Nanobody variants against the Colletotrichum hypersensitive response-inducing protein

The target is the hypersensitive response-inducing protein from Colletotrichum: MHFTTATAGLLALAATASATSVVGTIKLFYDPASNCTGTPVPFEGTGKSLDVPSDYLNQCQLVPPAVDNHTYERFSATGLIPRFSFELYTDADCQDLATNASNVCVSDVVSYIARLA

The starting binder is a nanobody, numbered sequentially along its chain: EVQLVESGGGLVQPGRSLTLSCAASGFTSEVRHMGWYRQAPGKQRELVAAIIGGRTKYADSVKGRFTISRDNAKNSIYLQMNSLRPEDTALYYCAKLRPLRSLFVSESDARYWGQGTQVTVSS

Predicted starting complex, target first:
């Protein structure tokens, strides 16, 4: 019987494809008067919740545009655990900070950075 | 209710200065994407100046004479207009812009408008 025993043990390496963990969520609300309470849901016309992957840590990311004729007007973010935090910015280059506090409702966010303390 | 209220318009002689103010209310936090537009009789409304987060944009016709500024604590923007000319005569509008990623600003980017304040520069 002609086979190499080394191949069986190494097949577990293909099953180790890296897993991306969610580090937190950005809530994106359509209503300019929103106080960012509740969970925004696209099919209810209230907005979207954006899960942020660990691959984005310490990188300036753009808030994706809304589809159709919608515009996101109010924004808040929170880490999955307290060690994760979000910096929300009002410019596209992560320079003009709106807030770095969890669950603070702000306007005009266009970029963000997720952080690990 | 979201409101934008302009003030500070008036009649002035050429070469003088005016400051326009715009107070934003009904927003639950500071707004950072705002602009001034103007409309002269018989003309289309045009952008005069915008403040977009920490960056500013001016129409070529007003660069060096007009300055937009923001007071975060008062949720207000201002337009300092120096060296006024008769062609600056217009109804001036404050606008809240949709969140913008660049300094490329058009009239369709304005989501809320004030009622306007008249500036008349008589020669």
């Amino acid at each position: 019987m002609h086979f190499t025993t080394a191949t069986a043990g190494l097949l577990a390496l293909a099953a180790t494809a890296s897993a991306t963990s969610v580090v937190g969520t950005i809530k994106l609300f359509y209503d300019p008067a929103s106080n960012c309470t509740g969970t925004p849901v696209p099919f209810e016309g209230t907005g979207k919740s954006l899960d942020v992957p660990s691959d984005y840590l310490n990188q300036c990311q753009l808030v994706p545009p809304a589809v159709d004729n919608h515009t996101y007007e109010r924004f808040s973010a929170t880490g999955l655990i307290p060690r994760f935090s979000f910096e929300l910015y009002t410019d596209a280059d992560c320079q003009d900070l709106a807030t770095n506090a969890s669950n603070v409702c702000v306007s005009d966010v266009v970029s963000y950075i997720a952080r690990l303390a | 209710e979201v409101q934008l209220v302009e003030s500070g318009g008036g009649l002035v002689q050429p070469g003088r200065s005016l400051t326009l103010s715009c107070a934003a209310s009904g927003f639950t936090s500071e707004v950072r994407h705002m602009g001034w537009y103007r409309q002269a009789p018989g003309k289309q409304r045009e952008l005069v100046a915008a403040i977009i987060g920490g960056r500013t944009k001016y129409a070529d016709s007003v660069k060096g004479r007009f300055t937009i500024s923001r007071d975060n604590a008062k949720n207000s923007i201002y337009l300092q207009m120096n060296s006024l000319r008769p062609e600056d005569t217009a109804l001036y509008y404050c606008a809240k812009l949709r969140p913008l990623r660049s300094l490329f600003v058009s009239e369709s980017d304005a989501r809320y408008w004030g009622q306007g304040t008249q500036v008349t520069v008589s020669s």

All structures and changes in binding described here are computed predictions, and none is a laboratory measurement.

1. The first mutant carries H33N, in CDR1. The binder's His33 hydrogen-bonds to the backbone of target Thr90 and rests against target Asp108, to which its own backbone also makes a hydrogen bond. With H33N, predicted binding comes out far weaker than for the starting design, which is kept. The mutant cannot be placed reliably on the target. Asparagine can also form hydrogen bonds, so the reach and flat surface of the histidine ring are probably what is missed.

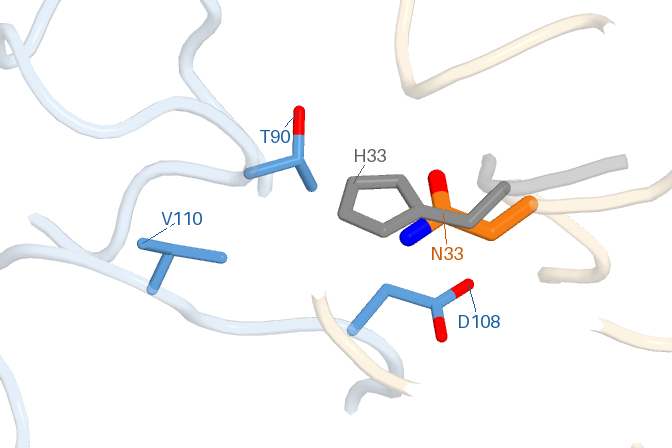
H33N is shown with the old side chain in gray, the new one in orange, and target Thr90, Asp108 and Val110 in blue. Only one of the repeated predictions is pictured each time, with dashes for its possible hydrogen bonds; the description keeps to bonds found in a majority of the models.

2. L100S replaces a CDR3 leucine that only grazes target Val110. For the L100S variant, the interface is predicted to bind much worse, and Leu100 stays. No dependable arrangement of the complex emerges, and so slight a contact does not explain the loss. The leucine may help hold the loop in shape, a job that a small polar serine would do poorly.

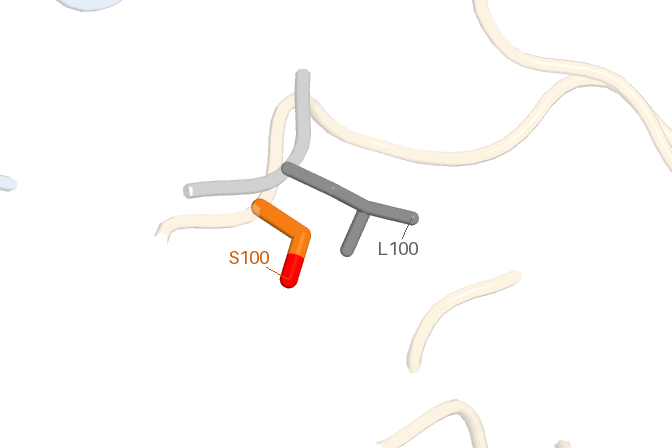
The L100S edit is shown with no target residue near enough to draw.

3. R101Y changes a CDR3 arginine that hydrogen-bonds to the backbone of target Val63 and lies against target Val110. The R101Y form of the binder is predicted to grip the target more tightly, and it becomes the best design so far. Tyr101 also bonds to the Val63 backbone, and it packs against target Leu62, Val63 and Val110. An aromatic ring likely suits this nonpolar patch better than a charged group does, and tyrosine provides one without giving up hydrogen bonding.

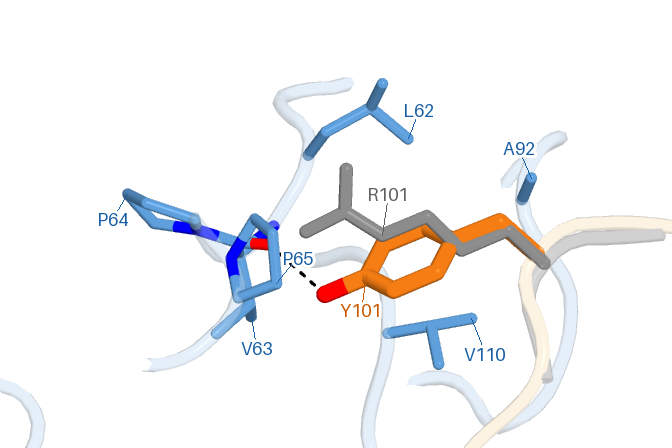
R101Y is shown among target Leu62, Val63, Pro64, Pro65, Ala92 and Val110.

4. S29L, made on the design carrying Tyr101, alters a CDR1 serine that hydrogen-bonds to target Arg74. As far as modelled binding goes, S29L is strongly detrimental, and the edit is dropped. The mutant's position on the target is uncertain. Leucine has no hydroxyl and takes up more room, so it plausibly both removes the bond and crowds a polar site.

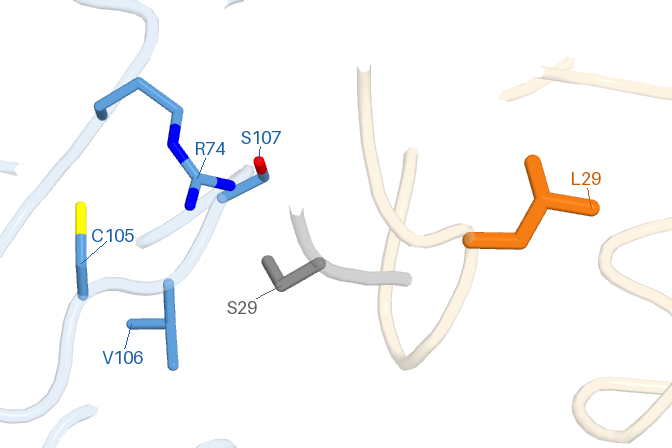
S29L is overlaid on the earlier design's pose, beside target Arg74, Cys105, Val106 and Ser107.

5. L100Y puts an aromatic ring in place of the CDR3 leucine that brushes target Val110. For the L100Y variant, predicted affinity falls sharply relative to the best design so far, so leucine is retained. There are no trustworthy new contacts to inspect. Since both the smaller serine and the larger tyrosine do badly, the loop may depend on the particular size and aliphatic character of leucine.

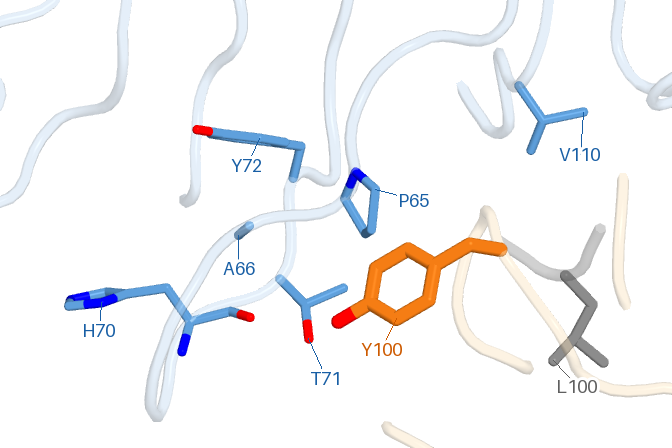
L100Y is superimposed on the earlier design's pose, near target Pro65, His70, Thr71, Tyr72 and Val110.

6. This mutant combines G53S in CDR2 with R98N in CDR3. The binder's Gly53 makes glancing contact with target Thr90 and Asp96, and its Arg98 with target Thr71 and Asp108. With G53S and R98N on the binder, computed binding is far down, and neither edit is kept. The complex has no well-defined geometry. Serine might crowd a tight turn, or asparagine might remove a useful positive charge near Asp108, but the two effects cannot be separated.

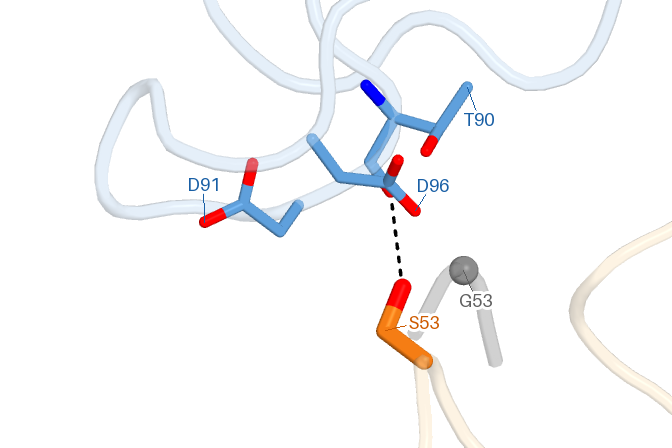
G53S is shown next to target Thr90, Asp91 and Asp96.

7. K96G removes the side chain of the binder's Lys96, in CDR3, which forms a salt bridge with target Asp108. With K96G, predicted binding comes out much weaker than for the best design so far, and the lysine stays. No convincing binding mode is found. Loss of the charge pair is the simplest interpretation, although glycine could also loosen the base of the loop.

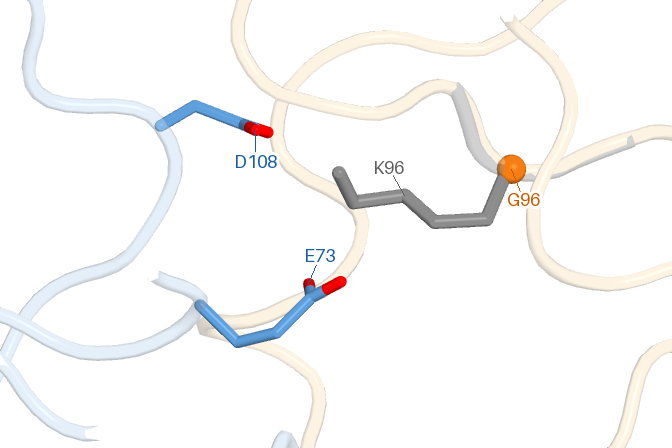
K96G is laid onto the earlier design's pose, with target Glu73 and Asp108.

8. G53F introduces a large ring at the CDR2 glycine that sits just within reach of target Thr90 and Asp96. For the G53F variant, the modelled interface binds far worse, so Gly53 remains. The mutant has no reliable placement. There may be little room for a side chain here, or the turn may need backbone angles that favor glycine. Either reading also fits the mutant containing G53S.

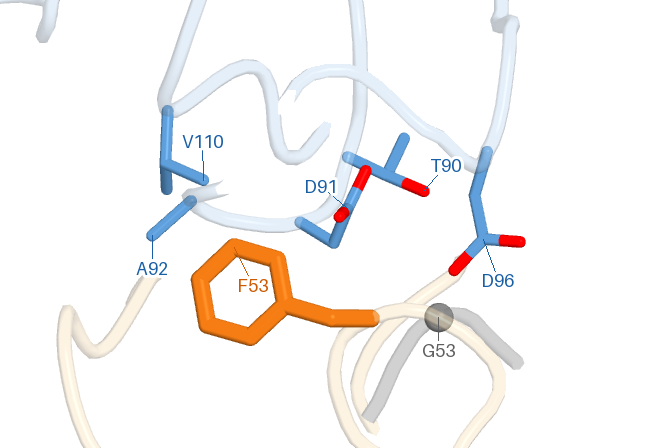
G53F is overlaid on the earlier design's pose, near target Thr90, Asp91, Ala92, Asp96 and Val110.

9. R32L replaces a CDR1 arginine that leans on target Thr90 and uses its backbone to hydrogen-bond to target Asp108. The R32L form is expected to grip the target much less tightly and is set aside. Its contacts cannot be assigned with confidence. Leucine could in principle keep a backbone bond, which points to the side chain as the cause. Arg32 pairs with target Asp96 in the starting design, so its length and charge probably suit this acidic area.

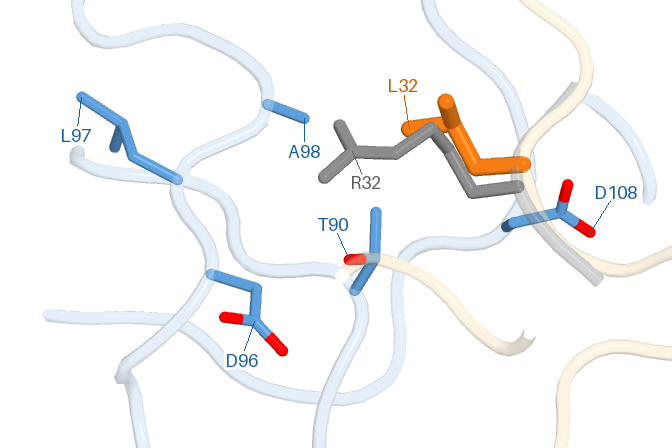
R32L is shown with target Thr90, Asp96, Leu97, Ala98 and Asp108.

10. R55K in CDR2 comes together with A110V in CDR3. Neither the binder's Arg55 nor its Ala110 touches the target consistently. As far as predicted binding goes, the pair is beneficial, and both edits join R101Y in the best design so far. Lys55 forms a salt bridge with target Asp93, while the binder's new Val110 still has no regular partner. Elsewhere, binder Arg98 now packs against target Thr71 and binder Pro99 against target Glu73, while binder Tyr112 loses its contact with target Pro32. The new charge pair is an appealing explanation, but the valine might help by shifting CDR3, and neither edit is tested alone.

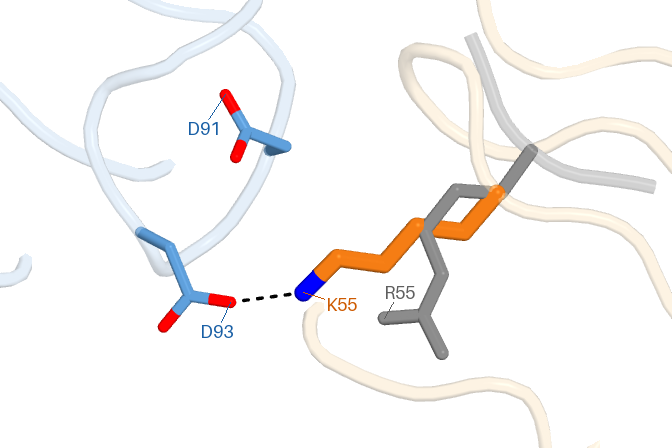
R55K is shown beside target Asp91 and Asp93.

11. P99G, made on this updated design, changes a CDR3 proline nestled against target Glu73, Phe75 and Asp108. For the P99G variant, computed affinity falls steeply, and the proline is kept. No clear bound arrangement is obtained. Glycine gives up both the packing surface of the ring and its restraint on the backbone, and either loss could matter.

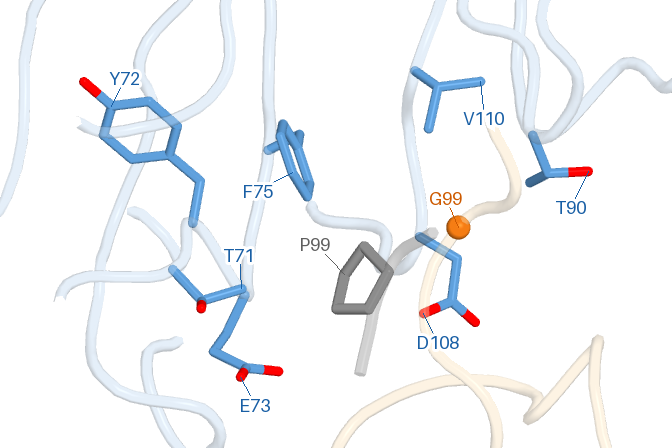
P99G is shown with nearby target residues, including Thr71, Glu73, Phe75 and Asp108.

12. L97R places a positive charge at the binder's Leu97, a CDR3 residue in marginal contact with target Asp108. With L97R on the binder, predicted binding is far down against the best design so far, and the edit is discarded. The mutant's orientation is unresolved, and the old contact says little about why. Leu97 may support the loop from within, in which case a nearby acidic target residue would not make up for losing a hydrophobic side chain.

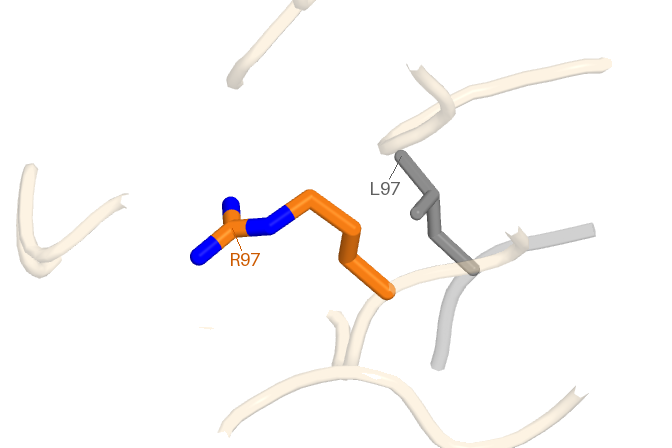
The L97R edit is shown with no target residue within drawing distance.

13. This mutant pairs H33T in CDR1 with P99R in CDR3. His33 engages target Asp108 and the backbone of target Thr90, while Pro99 sits against target Glu73, Phe75 and Asp108. With H33T and P99R, modelled binding comes out far weaker, so both original residues stay. No credible complex is available to examine. Threonine may be too short to stand in for histidine, and arginine too large for the proline's site, but the result cannot be assigned to either.

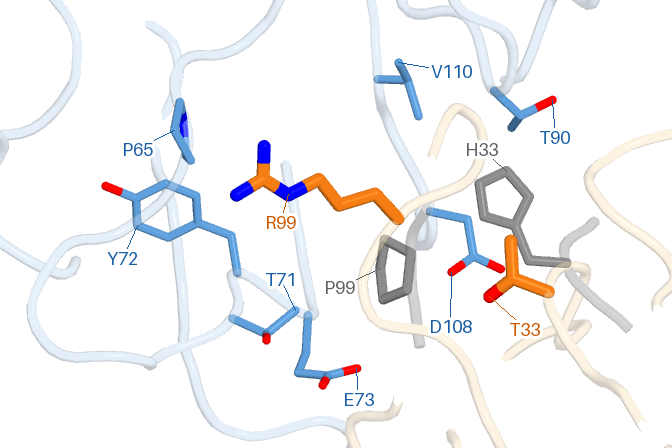
P99R and H33T are shown with target residues including Thr71, Glu73, Thr90 and Asp108.

14. P99L and Y101L put two leucines into CDR3. Pro99 contacts target Glu73, Phe75 and Asp108, and Tyr101 now packs against target Val63, Pro65 and Val110 while bonding to the Val63 backbone. For this variant, the interface is predicted to bind much worse, and neither edit is carried forward. Where the leucines would lie is uncertain. Nonpolar character alone is apparently not enough at one or both positions, since leucine offers neither the rigidity of proline nor the ring and hydroxyl of tyrosine.

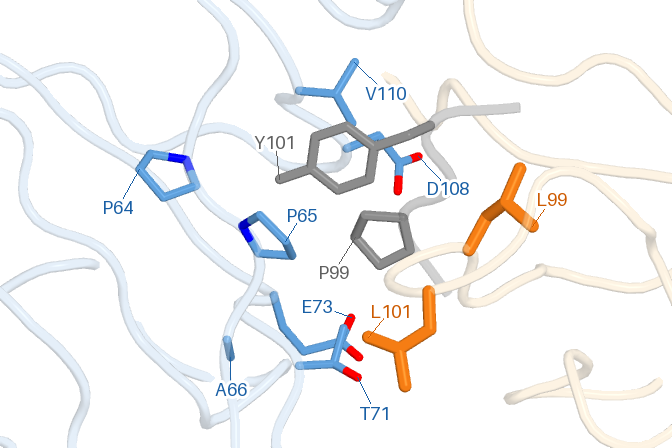
P99L and Y101L are superimposed on the earlier design's pose, near target Pro65, Thr71, Glu73, Asp108 and Val110.

15. H33K substitutes lysine for the CDR1 histidine that bonds to the backbone of target Thr90 and lies against target Asp108. The H33K form is predicted to grip the target far less tightly, and His33 is retained. It gives no reliable structure in which to look for a salt bridge to Asp108. Taken with asparagine and the mutant containing threonine, this suggests that the site needs the shape and bonding geometry of histidine more than polarity or charge as such.

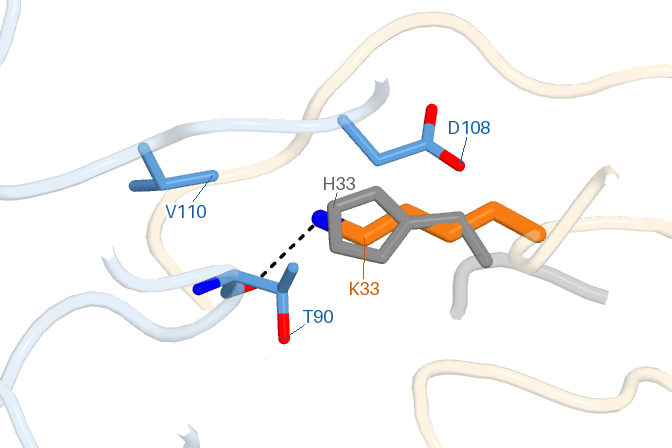
H33K is shown beside target Thr90, Asp108 and Val110.

16. S29R in CDR1 is combined with P99L in CDR3. In the best design so far, Ser29 hydrogen-bonds to target Arg74 and the backbone of target Ser107, and Pro99 rests on target Glu73, Phe75 and Asp108. As far as computed binding goes, the combination is highly detrimental and is dropped. The new contacts are undetermined. An arginine at position 29 could crowd the site and repel Arg74, though losing the proline might be enough by itself.

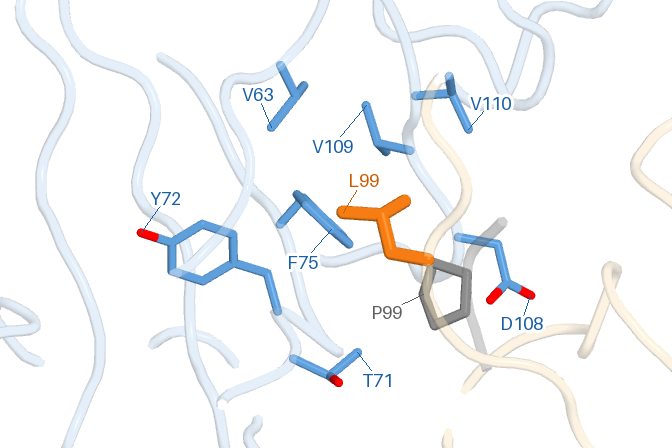
P99L is shown among target residues including Thr71, Tyr72, Phe75, Asp108 and Val110.

17. V31K in CDR1 and L100F in CDR3 change two residues with only light contacts, Val31 with target Ser107 and Asp108, and Leu100 with target Val110. For this variant, expected affinity falls a long way, leaving the best design so far unchanged. The binder finds no definite position, and the old contacts do not account for the drop. Phenylalanine may fit as poorly as tyrosine seems to at position 100, but the lysine could equally disturb CDR1.

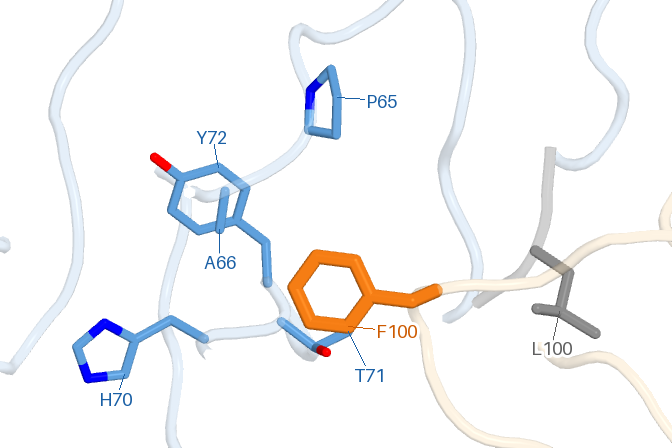
L100F is laid onto the earlier design's pose, with target Pro65, Ala66, His70, Thr71 and Tyr72.

18. P99Y exchanges the CDR3 proline lying against target Glu73, Phe75 and Asp108 for a tyrosine. With P99Y on the binder, predicted binding is down by a wide margin, and Pro99 stays. No trustworthy complex results. Glycine and tyrosine each do badly alone, as do the double mutants containing arginine or leucine, so the compact ring and restricted backbone of proline are probably what this site favors.

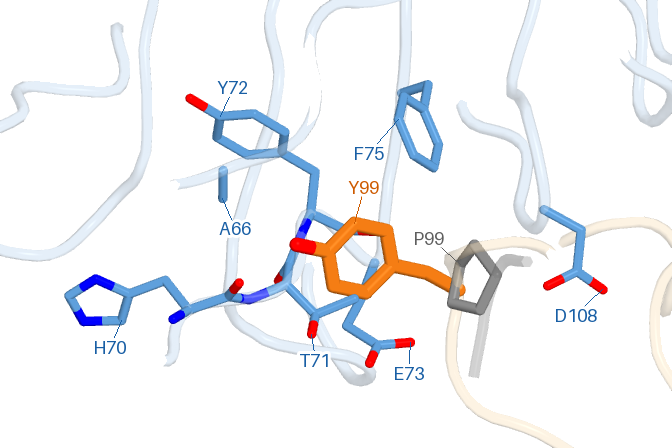
P99Y is overlaid on the earlier design's pose, near target Thr71, Tyr72, Glu73, Phe75 and Asp108.

19. V31R in CDR1 accompanies Y101S in CDR3. Val31 skims target Ser107 and Asp108, while Tyr101 covers target Val63, Pro65 and Val110 and bonds to the Val63 backbone. With V31R and Y101S, predicted binding comes out far weaker than for the best design so far, and neither is adopted. The bound geometry is again uncertain. Serine has a hydroxyl but probably cannot reach as far as tyrosine or cover the nonpolar patch, and a long charged residue at position 31 may also contribute.

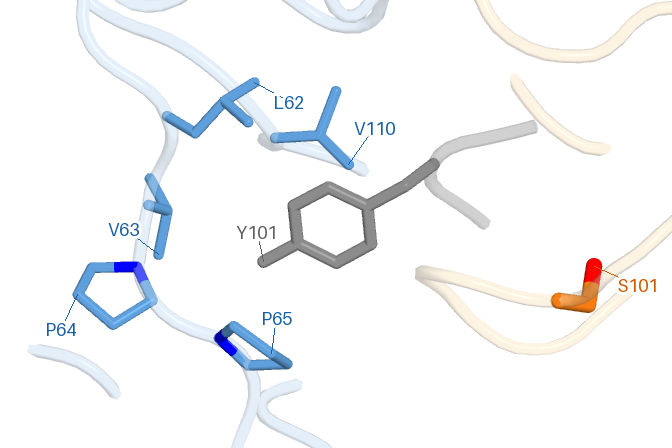
Y101S is superimposed on the earlier design's pose, beside target Leu62, Val63, Pro64, Pro65 and Val110.

The best design overall is mutant 10, which carries R55K, R101Y and A110V: EVQLVESGGGLVQPGRSLTLSCAASGFTSEVRHMGWYRQAPGKQRELVAAIIGGKTKYADSVKGRFTISRDNAKNSIYLQMNSLRPEDTALYYCAKLRPLYSLFVSESDVRYWGQGTQVTVSS

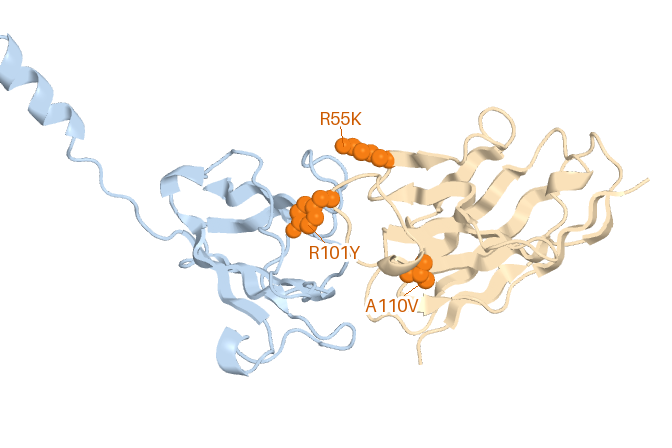
The whole final complex is shown with the target in pale blue, the binder in pale orange, and the side chains changed by R55K, R101Y and A110V as orange spheres.

This design is predicted to bind far better than the starting one, although its interface is modelled with only moderate confidence. The predictions favor a binder that surrounds target Asp108, with a salt bridge from Lys96, backbone hydrogen bonds from Arg32 and His33, and packing from the rings of His33 and Pro99. Histidine at 33 also reaches the backbone of target Thr90, and proline at 99 fits against target Glu73 and Phe75.

Around this center, the favored design meets acidic groups with positive side chains: binder Arg32 pairs with target Asp96, Lys55 with target Asp93, and Arg111 with target Glu73. Lys55 is supported only in combination with A110V, and Arg111 is never varied. Small hydroxyl-bearing residues at binder positions 28 and 29 bond to target Arg74. At position 101, tyrosine is preferred to arginine, probably because it covers target Val63, Pro65 and Val110 while keeping a hydrogen bond to the target's backbone.

The predictions disfavor replacing the binder's Arg32, His33, Lys96 or Pro99 with any of the residues tried, and adding bulk at Ser29 or Gly53. They also disfavor putting positive charge at binder position 33 or 97, close though both are to target Asp108. Finally, they favor keeping the binder's Leu97 and Leu100, and less certainly Val31, aliphatic residues that hardly touch the target but may hold the loops in the shape it requires.